Student: The target is a bacterial SAM-dependent chlorinase/fluorinase.

Target sequence: MKKTIIITLTTDFATDLYAGQMKGVILSINPEARIIDLTHKIKNYNVLEGAFFISQVCPTFPSRTIHLVVVDPGVGSDRRAVIICTEKYYYIGPDNGIFHFIIEKEKIRQVAQITTESFSNSSFTFQGRDIFAPVAAYLSLGRRMEEFGQLIDKKLLEKLTVPEECILYIDEFGNIITSIKKEFSLGERLTVRYGRKKVEATFARTFSQVKEGDYVVLKGSSGYLEVDRNKASAAAALGARVGEKIHICKASS

Starting minibinder sequence: SKADDKAFRFIHARYFRVFFQQKNPKKAIKDLKKIIKELKKIDHPQKPWLISLSENLLKKKES

All structures and effects on binding here are computed predictions, not measurements.

Would swapping the starting design for the F16H/Q21R variant improve our hit against the target?

Tutor: No, it is a large predicted setback. The binder's Phe16, on helix 1, normally rests against the target's Pro134, Val135, Tyr138 and Phe148, while its Gln21 only grazes target Glu147. The variant cannot be placed reliably on the target. A smaller, more polar histidine probably suits that hydrophobic patch poorly, though the two substitutions are not separated.

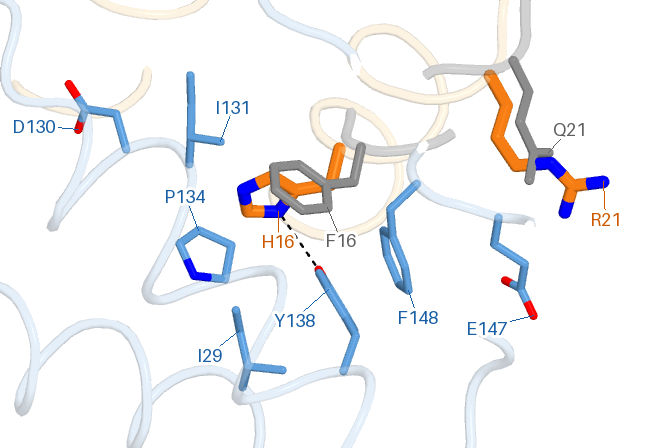
F16H/Q21R, with old side chains gray, new ones orange and target residues blue, including Pro134, Tyr138, Glu147 and Phe148. Here and below, any dashes link polar atoms that lie close in one sampled model; a bond that most other predictions lack is treated as absent in the text.

Student: Would F19L/W49D strengthen how the binder grips the target?

Tutor: No, it weakens the predicted grip. Binder position 19 trades the target's Ser118 and Ile131 for Phe119. On helix 3, the binder's Trp49 lies against target Val25 and Arg129 and hydrogen-bonds to Asp130, whereas aspartate just brushes Arg129. Losing that broad ring is a plausible cost.

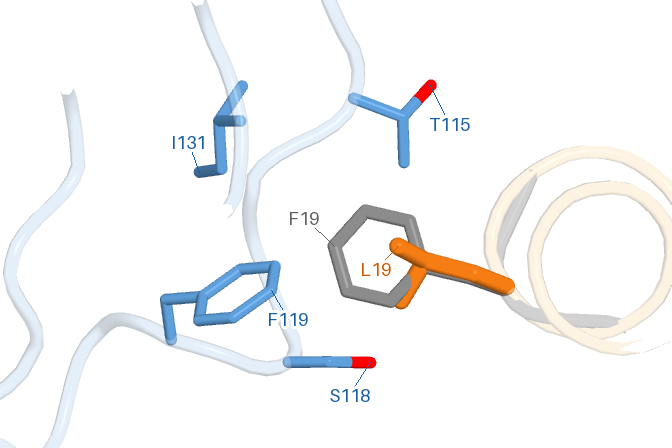
F19L beside target Thr115, Ser118, Phe119 and Ile131.

Student: Does A13K/F16H/L57H make the binder stick better?

Tutor: No, predicted binding is far worse. In the starting binder, the Ala13 backbone hydrogen-bonds to target Tyr138, and Leu57 skims target Ser118. The variant has no dependable bound arrangement. Histidine again replaces the binder's Phe16, making it a suspect, but either accompanying substitution could contribute.

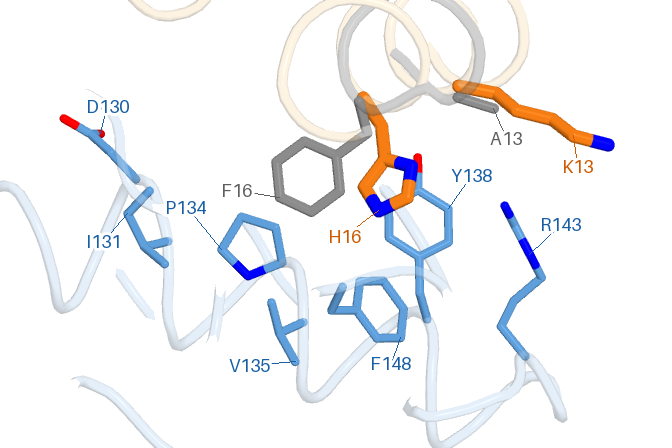
F16H and A13K near target Pro134, Val135, Tyr138, Arg143 and Phe148.

Student: Is binding preserved in the F8N/F20N/W49Y variant?

Tutor: No, it is predicted to fall sharply. The binder's Phe8 ordinarily meets target Ser28, and its Phe20 covers target Ile114, Thr115 and Phe148. Asparagines offer much less nonpolar surface, and tyrosine may not reproduce the bond from binder Trp49 to target Asp130. With no trustworthy complex, the blame cannot be divided.

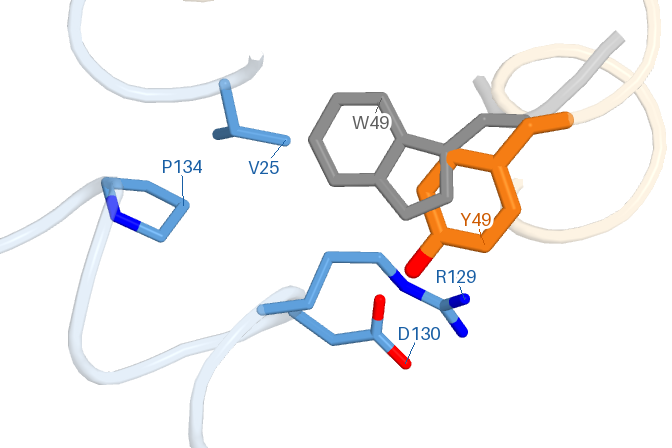
W49Y laid onto the earlier design's pose, with target Val25, Arg129, Asp130 and Pro134.

Student: Where does Q46Y land relative to the running best?

Tutor: Far below it in the predictions. The binder's Gln46, on helix 3, only lightly meets target Gly24, Val25 and Ser28, yet tyrosine here is enough to leave the docking uncertain. Perhaps a rigid ring cannot fit so near that target helix, but the light contacts alone do not explain the loss.

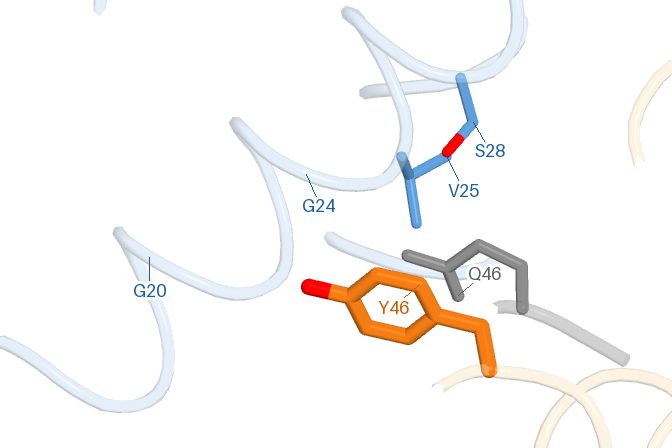
Q46Y beside target Gly20, Gly24, Val25 and Ser28.

Student: Does F19M/L57F strengthen or weaken the complex?

Tutor: It is expected to weaken it greatly. Flexible methionine replaces the binder ring that sits against target Ser118 and Ile131, while binder position 57, at the edge of that same serine, gains bulk. No convincing placement emerges, and either change might spoil the fit.

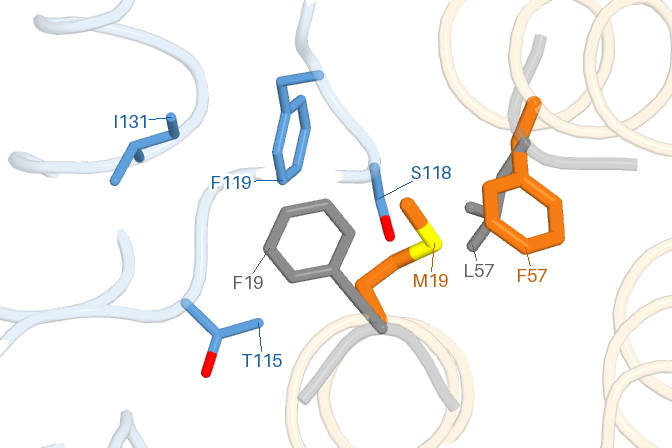
F19M/L57F with target Thr115, Ser118, Phe119 and Ile131.

Student: Would swapping the running best for H12P/Q46L/S52G improve our hit?

Tutor: No, the prediction is a severe setback, with no settled binding mode. The binder's His12 normally nestles against target Ile29, Pro134 and Tyr138, hydrogen-bonding to the tyrosine. Its Gln46 makes marginal contact and its Ser52 nothing consistent. Proline and glycine both tend to destabilize helices, so the fold may suffer too.

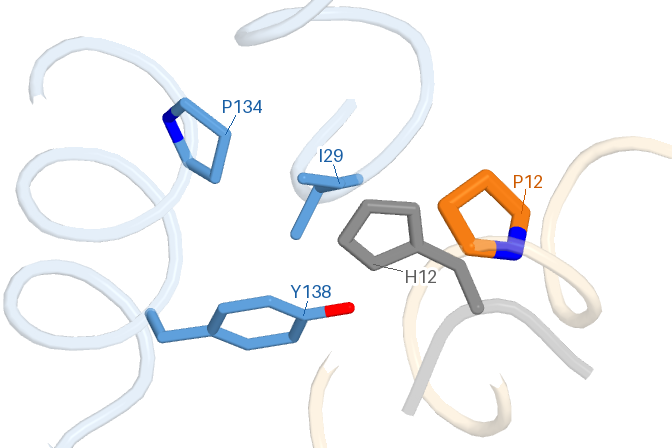
H12P near target Ile29, Pro134 and Tyr138.

Student: Would H12Q strengthen the binder's grip?

Tutor: Yes, it strengthens predicted binding and becomes the running best. Glutamine keeps the contact with target Ile29, gives up Pro134 and Tyr138, and hydrogen-bonds to Ser28. The binder's Gln21 and Gln46 also gain hydrogen bonds to the target backbone, at Glu147 and Gly24 respectively, and its Phe20 reaches target Ile131. These gains apparently outweigh some packing lost by binder Phe8 and Phe16.

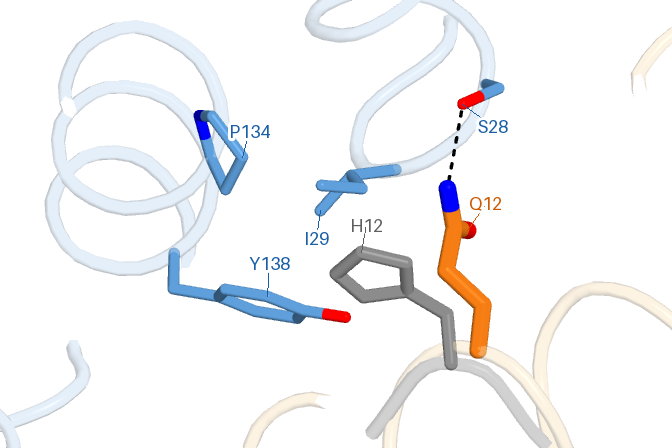
H12Q with target Ser28, Ile29, Pro134 and Tyr138.

Student: Does adding Q12A/Q21K/Q46L make that binder stick better?

Tutor: No, modelled binding is much worse, and the binder's position becomes unclear. All three glutamines hydrogen-bond to the target in the running best, with binder Gln46 engaging target Ser28 as well as Gly24. Alanine and leucine side chains cannot make such bonds, which may account for the drop. The lysine's own effect is hidden.

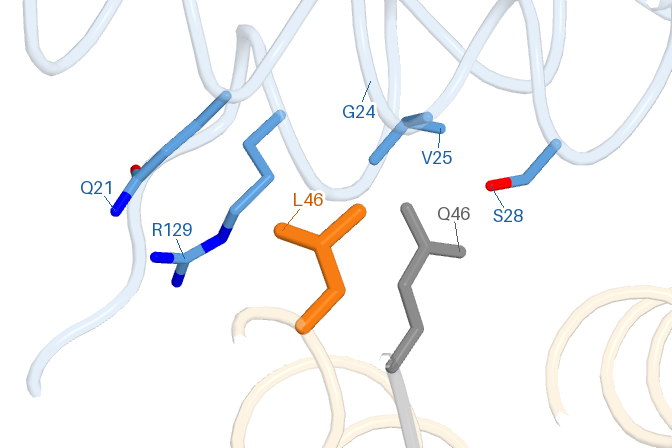
Q46L among the target's Gln21, Gly24, Val25, Ser28 and Arg129.

Student: Is binding preserved with Q12H/Q21L/Q46L?

Tutor: No, it is predicted to be greatly reduced. The binder's His12 recovers its bond to target Tyr138, but its Leu21 and Leu46 merely lean on target Glu147 and Val25, without the glutamines' hydrogen bonds. Since histidine only restores the starting residue, the leucines may well add to the cost of undoing H12Q.

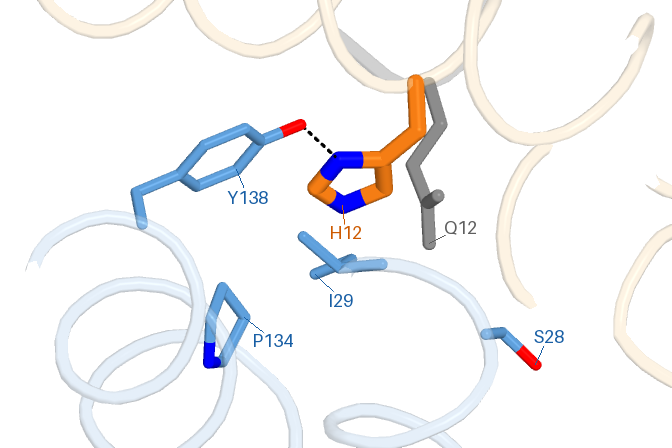
Q12H beside target Ser28, Ile29, Pro134 and Tyr138.

Student: Where does R9G/F16A/L53A land relative to the running best?

Tutor: Far below it, as computed, with no credible complex. In the running best, binder Arg9 hydrogen-bonds to the backbone of target Ser28, binder Phe16 covers target Pro134 and Tyr138, and binder Leu53 meets target Asp130. Trimming all three side chains probably removes too much of the contact surface.

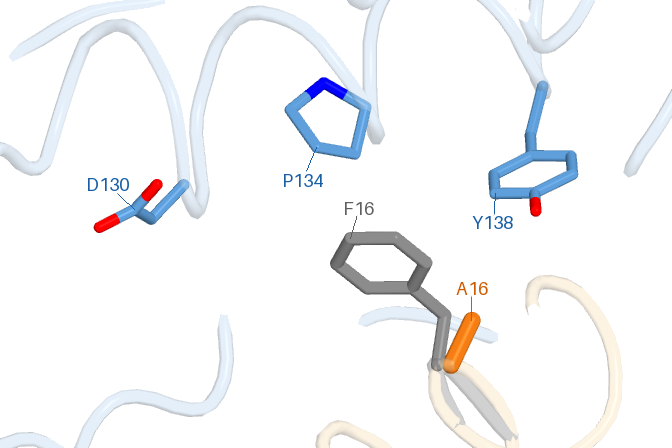
F16A laid onto the earlier design's pose, with target Asp130, Pro134 and Tyr138.

Student: Does Q21F/Q46I/K61N strengthen or weaken the complex?

Tutor: It greatly weakens the predicted complex. The binder's Phe21 finds target Tyr138, Arg143 and Phe148 but drops the bond to Glu147. Binder positions 46 and 61 lose steady contact, including hydrogen bonds to target Gly24, Ser28 and Ser118. The binder's Phe16 now reaches target Val25 and Asp130, suggesting a shifted pose in which new packing fails to repay the lost bonds.

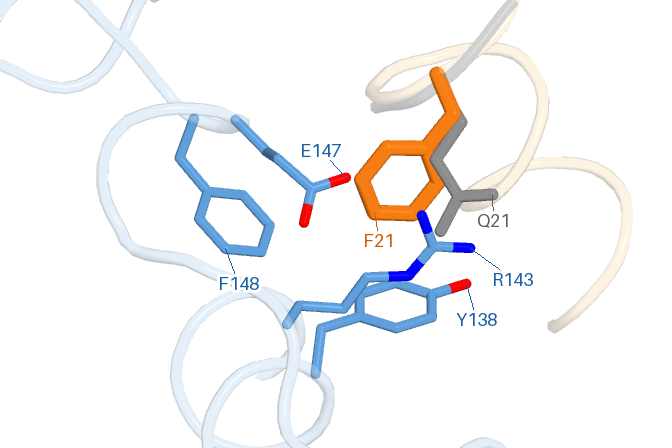
Q21F with target Tyr138, Arg143, Glu147 and Phe148, the old binder laid onto the new pose.

Student: Would swapping the running best for Q12P improve our hit?

Tutor: No, it is a major predicted setback. Proline loses the hydrogen bond to target Ser28 and only skims Ile29 and Tyr138. The binder's Phe19 and Phe20 also leave target Ile131, and its Gln46 releases the backbone of target Gly24. Proline lacks the backbone NH that a helix relies on, so a distorted helix 1 could explain these wider losses.

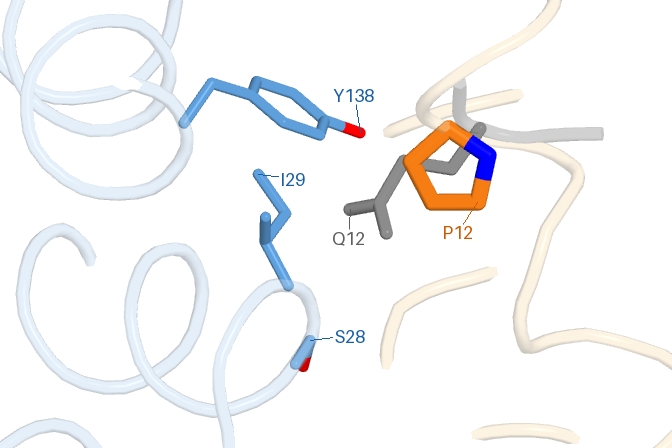
Q12P beside target Ser28, Ile29 and Tyr138.

Student: Would R9Y/A13S strengthen how the binder grips the target?

Tutor: No, the expected grip is far weaker, and the binder finds no reliable seat. Tyrosine may be unable to mimic the flexible reach of binder Arg9 to the backbone of target Ser28. Serine favors helices less than the binder's Ala13, which here just grazes target Tyr138. This trial cannot tell those effects apart.

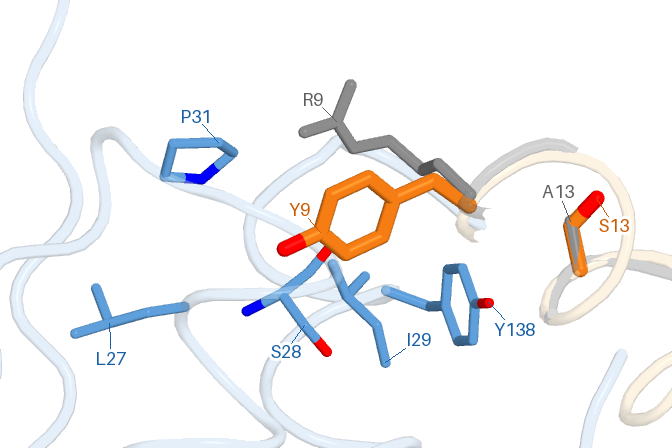
R9Y/A13S laid onto the earlier design's pose, with target Ser28, Ile29, Pro31 and Tyr138.

Student: Does Q12H/R17D/F19Y make the binder stick better?

Tutor: Yes, it improves predicted binding, and all three substitutions enter the running best. The binder's Arg17 has no lasting contact, whereas aspartate forms a salt bridge with target Arg143. Binder Tyr19 keeps target Ile131, exchanges Phe119 for Thr116 and Glu117, and hydrogen-bonds to the Glu117 backbone, presumably through its added hydroxyl. Binder His12 regains target Pro134 and the bond to Tyr138. Since histidine alone fares worse than glutamine in the earlier comparison, the gain likely involves one or both of the other substitutions.

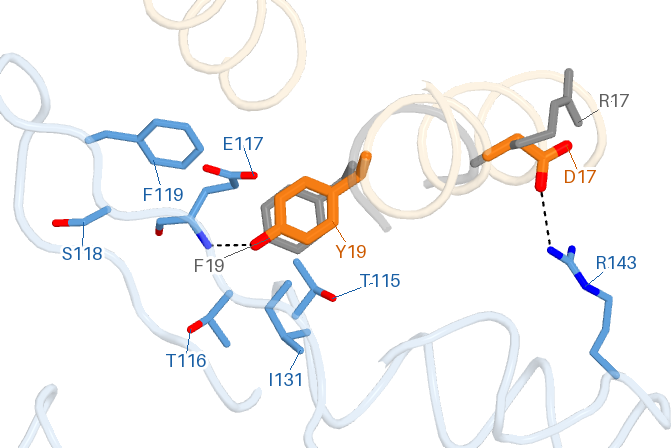
F19Y and R17D with target Thr116, Glu117, Phe119, Ile131 and Arg143.

Student: Is binding preserved in the F16L/Q21R/N56I variant?

Tutor: No, modelled binding drops steeply. The binder's Leu16 holds target Pro134 and Tyr138 but no longer reaches Val135 or Phe148. Binder Arg21 forms a salt bridge with target Glu147 while approaching the like-charged Arg143, and binder Ile56 adds target Phe124 to the existing Phe119 contact. Poorer coverage of the hydrophobic patch is a likely cause, though it is not isolated.

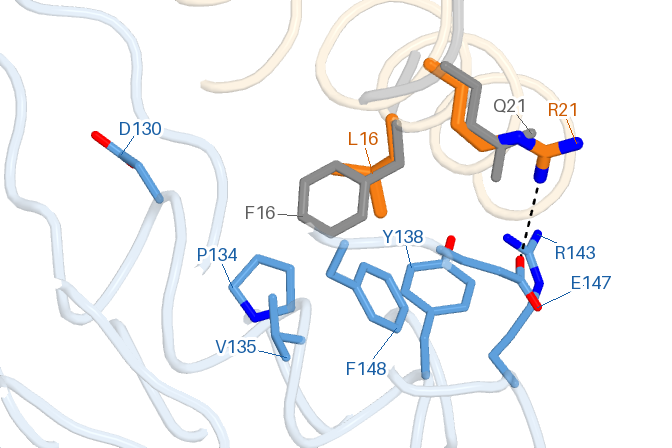
F16L and Q21R near target Pro134, Val135, Tyr138, Arg143, Glu147 and Phe148.

Student: Where does A13V land relative to the running best?

Tutor: Below it in the predictions. Valine keeps both the backbone hydrogen bond and the packing with target Tyr138, while target Pro134 loses the binder's His12 and gains its Trp49. These contacts do not clearly explain the decline. Valine's branched side chain may simply suit the helix less well than alanine.

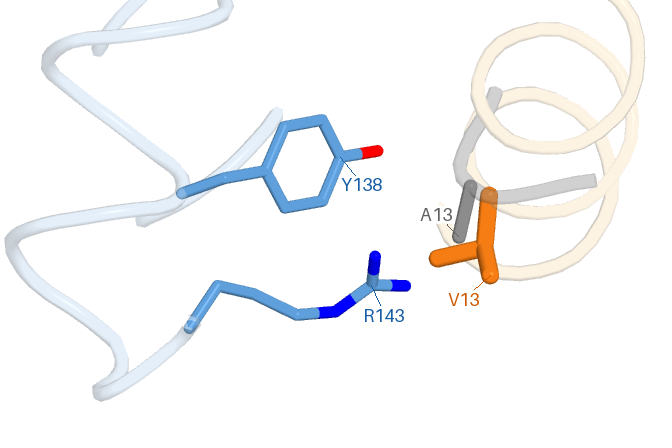
A13V beside target Tyr138 and Arg143.

Student: Does Q21K/N56L strengthen or weaken the complex?

Tutor: It is predicted to strengthen it, and both substitutions are carried forward. At binder position 21, a glancing contact with target Glu147 becomes packing and a salt bridge, despite the positive Arg143 nearby. The binder's Leu56 keeps target Phe119 and adds Ser122, and its nonpolar side chain plausibly suits that ring better than asparagine. Either substitution, or both, could supply the gain.

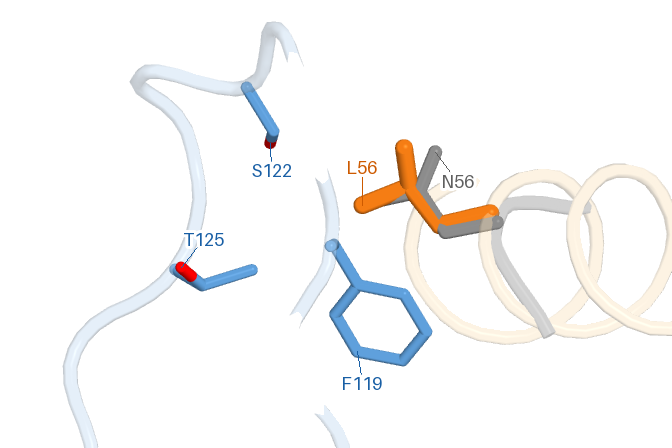
N56L with target Phe119, Ser122 and Thr125.

Student: Which design is best overall?

Tutor: That last variant, which is predicted to bind far better than the start. It carries R17D/F19Y/Q21K/N56L, with binder position 12 back at histidine.

Final sequence: SKADDKAFRFIHARYFDVYFKQKNPKKAIKDLKKIIKELKKIDHPQKPWLISLSELLLKKKES

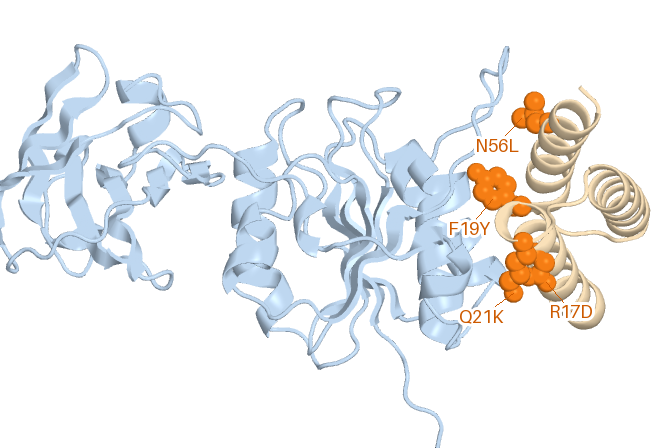
The final complex, with the target pale blue, the binder pale orange and the side chains that differ from the start as orange spheres.

Student: What does this target want from a binder?

Tutor: The predictions favor an aromatic core on binder helix 1, with Phe16 over the target's Pro134, Val135, Tyr138 and Phe148, and Phe20 against target Ile114, Thr115 and Phe148. Beside it they favor a small alanine at binder position 13 and a hydrogen-bonding histidine or glutamine at 12. On helix 3, binder Trp49 spans target Val25, Arg129 and Asp130, while binder Leu56 and Leu57 cover target Phe119.

Around that core, the best design matches polar groups. Binder Asp17 pairs with target Arg143, binder Lys21 with target Glu147, and binder Tyr19 and Lys60 both engage target Glu117.

The predictions disfavor proline at binder position 12, valine at 13 and tyrosine at 46. Variants that shrink the binder's Phe16, replace its Trp49 or Arg9, remove the ring at 19 or make 46 nonpolar also fare worse, although that evidence comes only from combined substitutions.